User: The target is a bacterial protein with a ferritin/DPS domain, and the binder is a nanobody.

Target: MENDGNFSDISKHQCLRDDNRESISPEQMLAELRADNRELTRCLRLTHVACEKHNDVATASSIENWIDETERRTWFLSETVRDL

Starting nanobody: QVQLQESGGGLVQAGGSLRLSCAVSGIKDSSYSGYWYRQAPGKQRELVAIIFSNGGTNYADSAKGRFTISRDNTKNTVYLQMDNLKPEDTAVYYCNADDAAREYWGQGTQVTVSS

Co-folded model of the target and the binder:
């Protein structure tokens, strides 16, 4: 009874499906980048709260700039999909 | 709980102006990007404009030069000033607030531009 349908197979199925990355449409790639960028924004907002709680003004200011950058990238990604 | 209430839509003649308002409650004004979308009958919803959490703005090409998005942080309200309106601008306009964890939507307000 070796390897159950497990087959390490979840990680091996991931490896075998690497070919899918080359077949991902431009729209799908942009959607994934947009979702990743929004996750970064979310994490930055949580970190910003922590910085404010500890009165770390310099770090909070840097995070505010990074939040703005991620928000602008989300807009760009959204607009680029529209133009395709 | 987060609520978005749009207002300011209506019927206007081509070349006219309208100002849409989106009153936001339940989230702080500095913690979301504000968007306006629109959807004409039978068409996909399309992005019109954004105001970022720091107050910066950007626009879709169809809106540039005619529409202005703004916000009043003391009222937590996002606006869309629409000038030189054209029949092609006829749509339901939706406000969206995106705090990156969730997107919140209003119910929409109808804008109808007659020739």

Where is the site?

Reply: It lies on helices, where charged target residues such as R38, R45, D68 and E71 accompany the aromatic W75. Numbering is sequential along each chain, not by an antibody scheme. The structures are computed models, so every effect on binding is a prediction rather than a measurement.

User: What does the nanobody swap S30→K do?

Reply: Predicted binding is far weaker. In CDR1, S30 makes a backbone hydrogen bond to target R45, whereas the variant cannot be placed reliably. Lysine's positive charge may be unwelcome near that arginine.

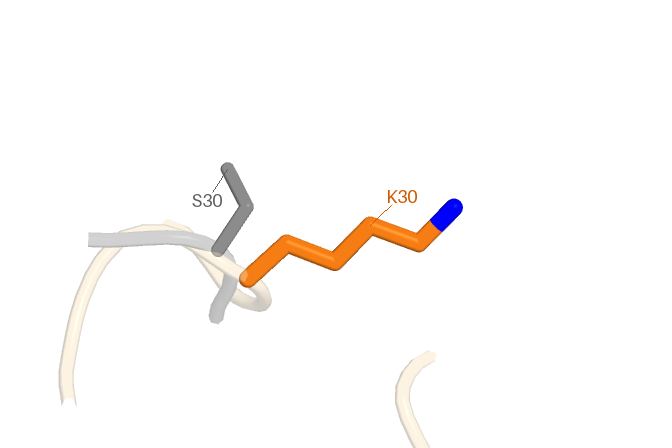
S30→K, with no target residue close enough to draw; close-ups show old side chains in gray, new ones in orange and target residues in blue. Only one of the repeated predictions is pictured each time, with dashes for its possible hydrogen bonds; the text goes by what most predictions agree on, which may be fewer bonds.

User: And S31→D/R102→K?

Reply: The pair comes out ahead in the prediction and becomes the incumbent, the best design so far. Before and after, position 31 only grazes target R45, and 102 in CDR3 grazes target R38. The binder's A101 stops packing against target R42. Aspartate could complement the nearby positive charge, but neither swap can be credited alone.

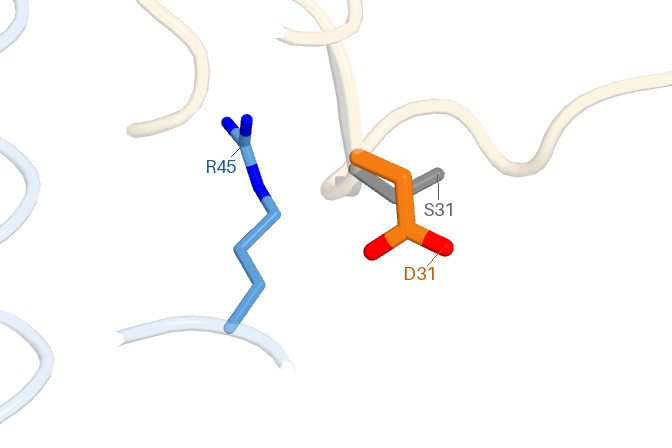
S31→D beside target R45.

User: What about Y32→L?

Reply: It underperforms badly in silico. Y32 in CDR1 hardly reaches target R45, yet leucine leaves no dependable pose. Contacts don't explain this; the ring may support the loop's shape.

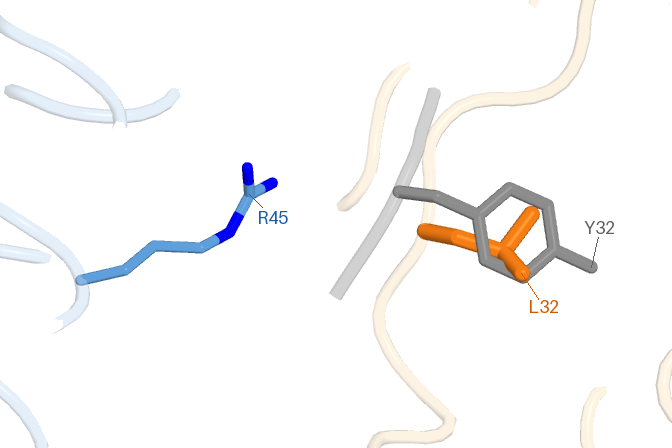
Y32→L with target R45.

User: How does Y35→K/A100→T fare?

Reply: It is predicted to bind much worse, with no trustworthy placement. Y35 rests on target W75, while A100 in CDR3 fits against target T41 and R42 and hydrogen-bonds to R38 through its backbone. Losing an aromatic partner or crowding a snug spot could each be responsible.

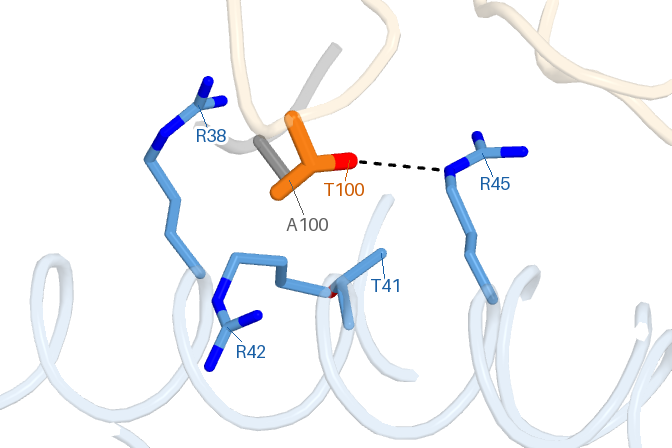
A100→T among target R38, T41, R42 and R45.

User: What happens with F52→L/N54→G in CDR2?

Reply: This is computed to be highly unfavorable, and the pose becomes uncertain. F52 lies against target E71, R72 and W75, and N54 touches and hydrogen-bonds to target D68. Both replacements offer less surface, though their effects cannot be separated.

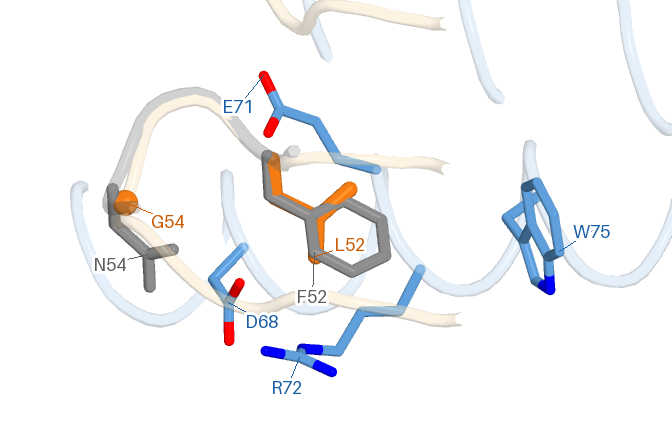
F52→L/N54→G with target D68, E71, R72 and W75.

User: And N54→Y?

Reply: Predicted binding is stronger, making this the new incumbent. Tyrosine reaches target E64 and I67 and hydrogen-bonds to D68 through its backbone, so broader coverage by the ring plausibly helps. Elsewhere, the binder's D31 gains a backbone bond to target R45, A100 shifts its backbone bond from target R38 to R42, and L47 loses touch with target S78.

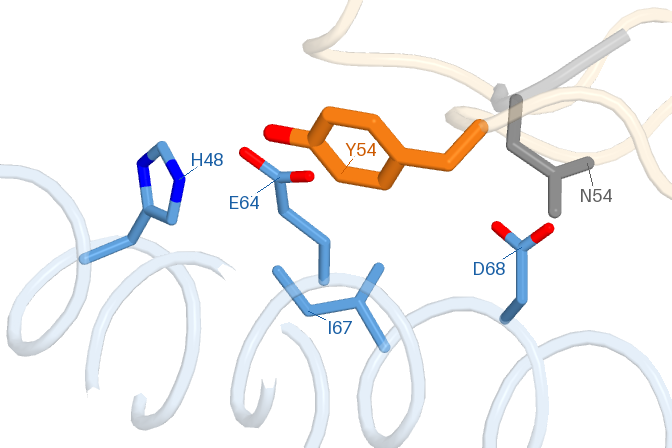
N54→Y near target H48, E64, I67 and D68.

User: What does Y54→R do?

Reply: It comes out far behind in the prediction. Arginine forms a salt bridge with target E64 and lies against D68, but gives up the I67 contact and the backbone bond to D68. The binder's A100 also loses its bond to target R42. Charge pairing apparently cannot replace the ring's fit.

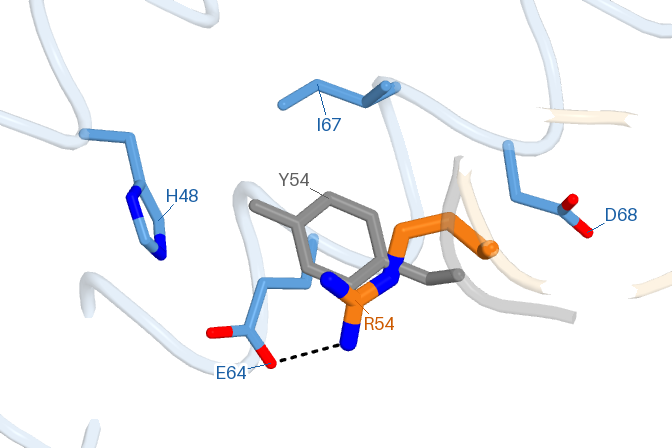
Y54→R near target H48, E64, I67 and D68.

User: How about S53→R?

Reply: The variant is predicted to bind far worse. Serine's hydroxyl links target R45 and E71. Arginine pairs with E71 but brings positive charge close to R45, which loses its backbone bonds from the binder's D31 and D99. Repulsion and bulk may both contribute.

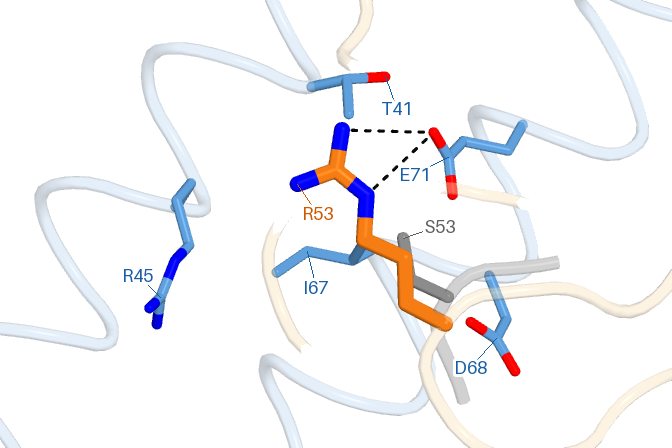
S53→R among target T41, R45, I67, D68 and E71.

User: What comes of T57→L?

Reply: It outperforms the incumbent in silico and takes its place. Threonine only brushes target R72, whereas leucine hydrogen-bonds to it through the backbone. The side chain may therefore act indirectly, by adjusting how CDR2 sits.

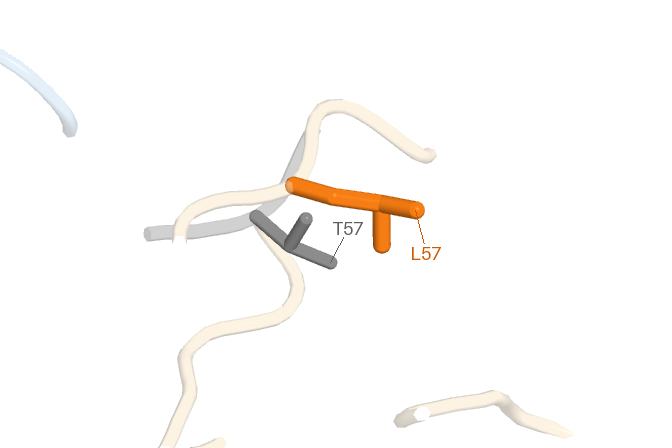
T57→L, with no target residue close enough to draw.

User: And K102→L?

Reply: Predicted binding is about the same, so K102 stays. Either residue makes only marginal contact with target R38, suggesting that charge matters little at this position.

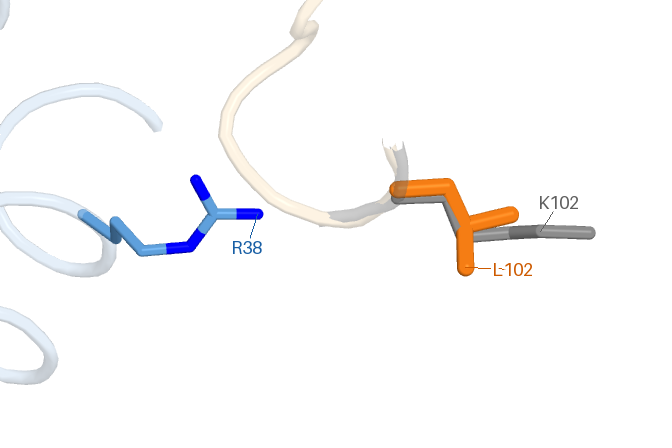
K102→L beside target R38.

User: How does S53→T/Y54→L do?

Reply: It underperforms by a wide margin in silico. Threonine keeps the hydrogen bonds to target R45 and E71, while leucine touches target E64 and D68 but misses I67. Binder positions 53 through 56 all lose their backbone bonds to target D68. That disruption probably matters, though either swap could cause it.

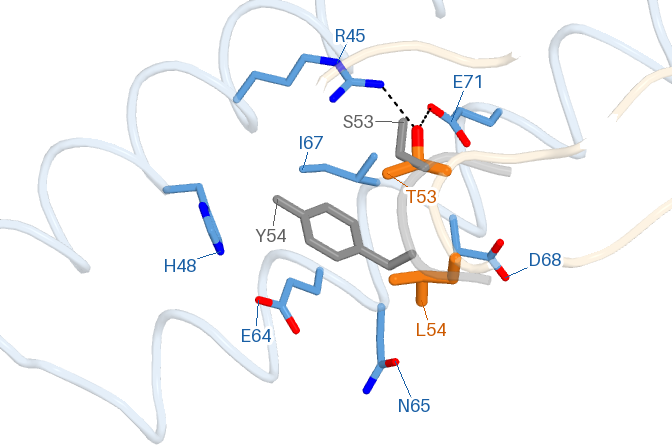
S53→T/Y54→L with target R45, E64, I67, D68 and E71.

User: What about S33→H?

Reply: It is computed to be strongly unfavorable. S33 in CDR1 sits against target E71, and histidine yields no reliable pose. There may be too little room for a ring.

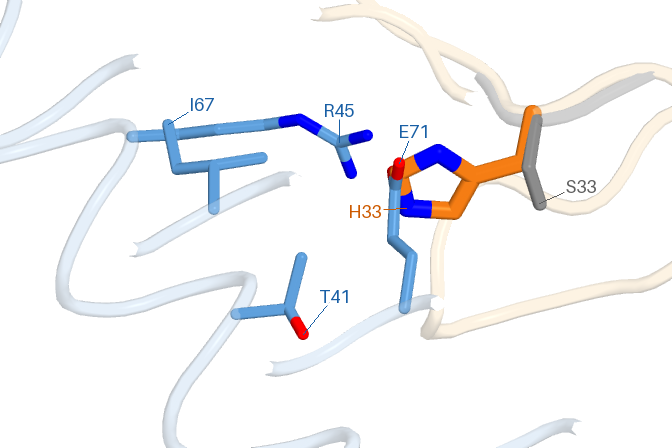
S33→H among target T41, R45, I67 and E71.

User: And Y32→R?

Reply: Predicted binding is much weaker, with no convincing placement. Y32 only skims target R45 and E71, so direct contacts explain little. Since leucine also fares poorly in the earlier round, a structural role for tyrosine seems likelier than charge repulsion alone.

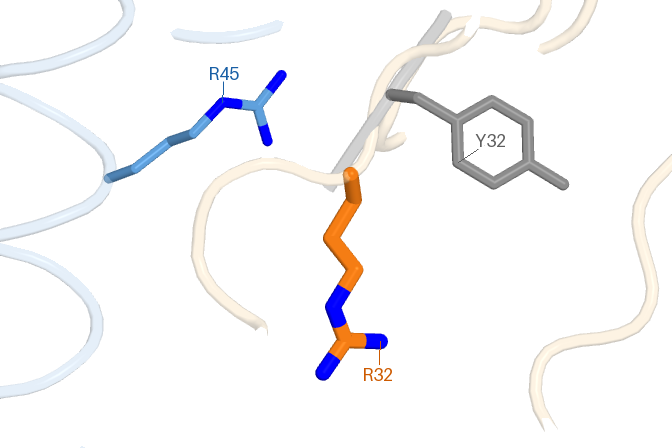
Y32→R beside target R45.

User: What does S30→V do?

Reply: It comes out level in the prediction, and S30 is retained. In this incumbent serine is barely within reach of target R45, as is valine. The earlier setback with lysine may thus reflect its charge or length rather than a need for serine.

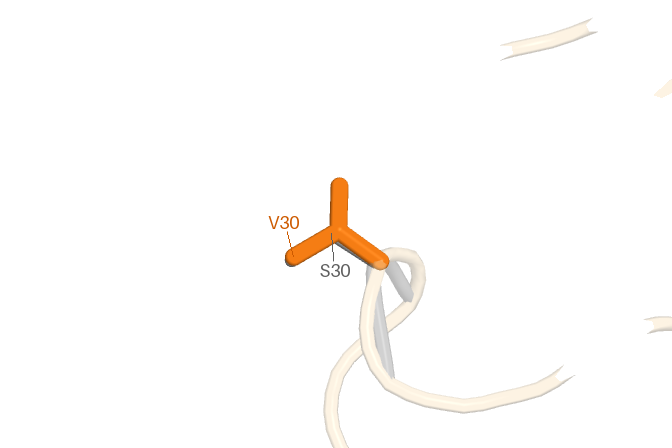
S30→V, with no target residue close enough to draw.

User: How about S53→N?

Reply: It falls far behind in the prediction. Serine bonds to target R45, D68 and E71 through its hydroxyl and backbone, but asparagine gives no credible pose. Every replacement tried here is larger, suggesting that polarity is not enough and space is tight.

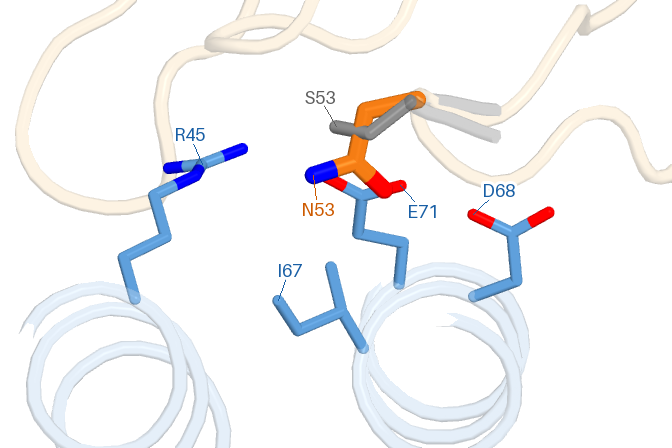
S53→N among target R45, I67, D68 and E71.

User: And I50→K?

Reply: It is predicted to bind much worse. Like isoleucine, lysine at this CDR2 position lies against target W75, and it adds a hydrogen bond to the backbone of target E71. That bond probably cannot repay the cost of partly burying a charge.

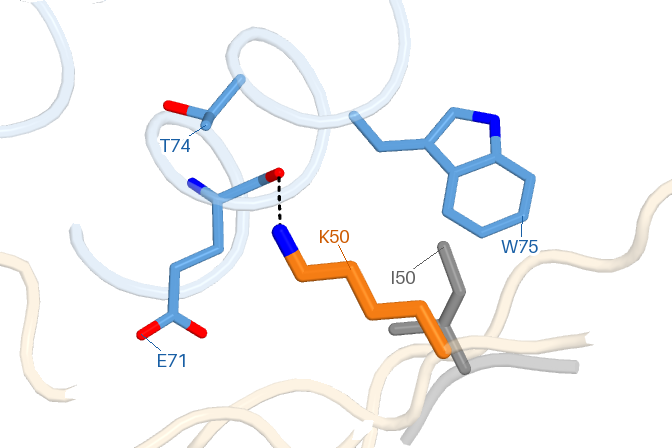
I50→K near target E71, T74 and W75.

User: Which design is best overall?

Reply: The incumbent carrying S31→D/N54→Y/T57→L/R102→K. Its predicted binding is far stronger than the starting nanobody's, and its interface is modeled with confidence.

Final nanobody: QVQLQESGGGLVQAGGSLRLSCAVSGIKDSDYSGYWYRQAPGKQRELVAIIFSYGGLNYADSAKGRFTISRDNTKNTVYLQMDNLKPEDTAVYYCNADDAAKEYWGQGTQVTVSS

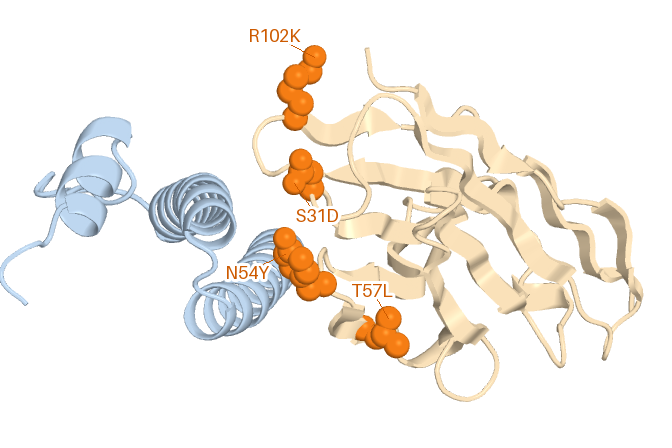
The final complex, with the target pale blue, the binder pale orange and the side chains that differ from the start as orange spheres.

User: What does this target want from a binder?

Reply: The predictions favor a closely fitted CDR2. That means a small serine at 53 linking target R45 and E71, tyrosine at 54 covering target E64 and I67, and backbone bonds from positions 53 through 56 to target D68 and from L57 to target R72. The binder's F52 lies across target D68, E71 and R72, while its L47, I50 and N58 offer uncharged surface to target W75.

Around that core, the binder's acidic D31, D98 and E103 pair with target R45, R38 and R34, respectively, and its small A100 nestles against target R38 and T41, although these roles are not tested singly. The models also favor keeping Y32 and a small residue at 33, while 30 and 102 tolerate some change. They disfavor bulk at 33 or 53 and added positive charge at 30, 32, 50, 53 or 54, even where it brings a new salt bridge.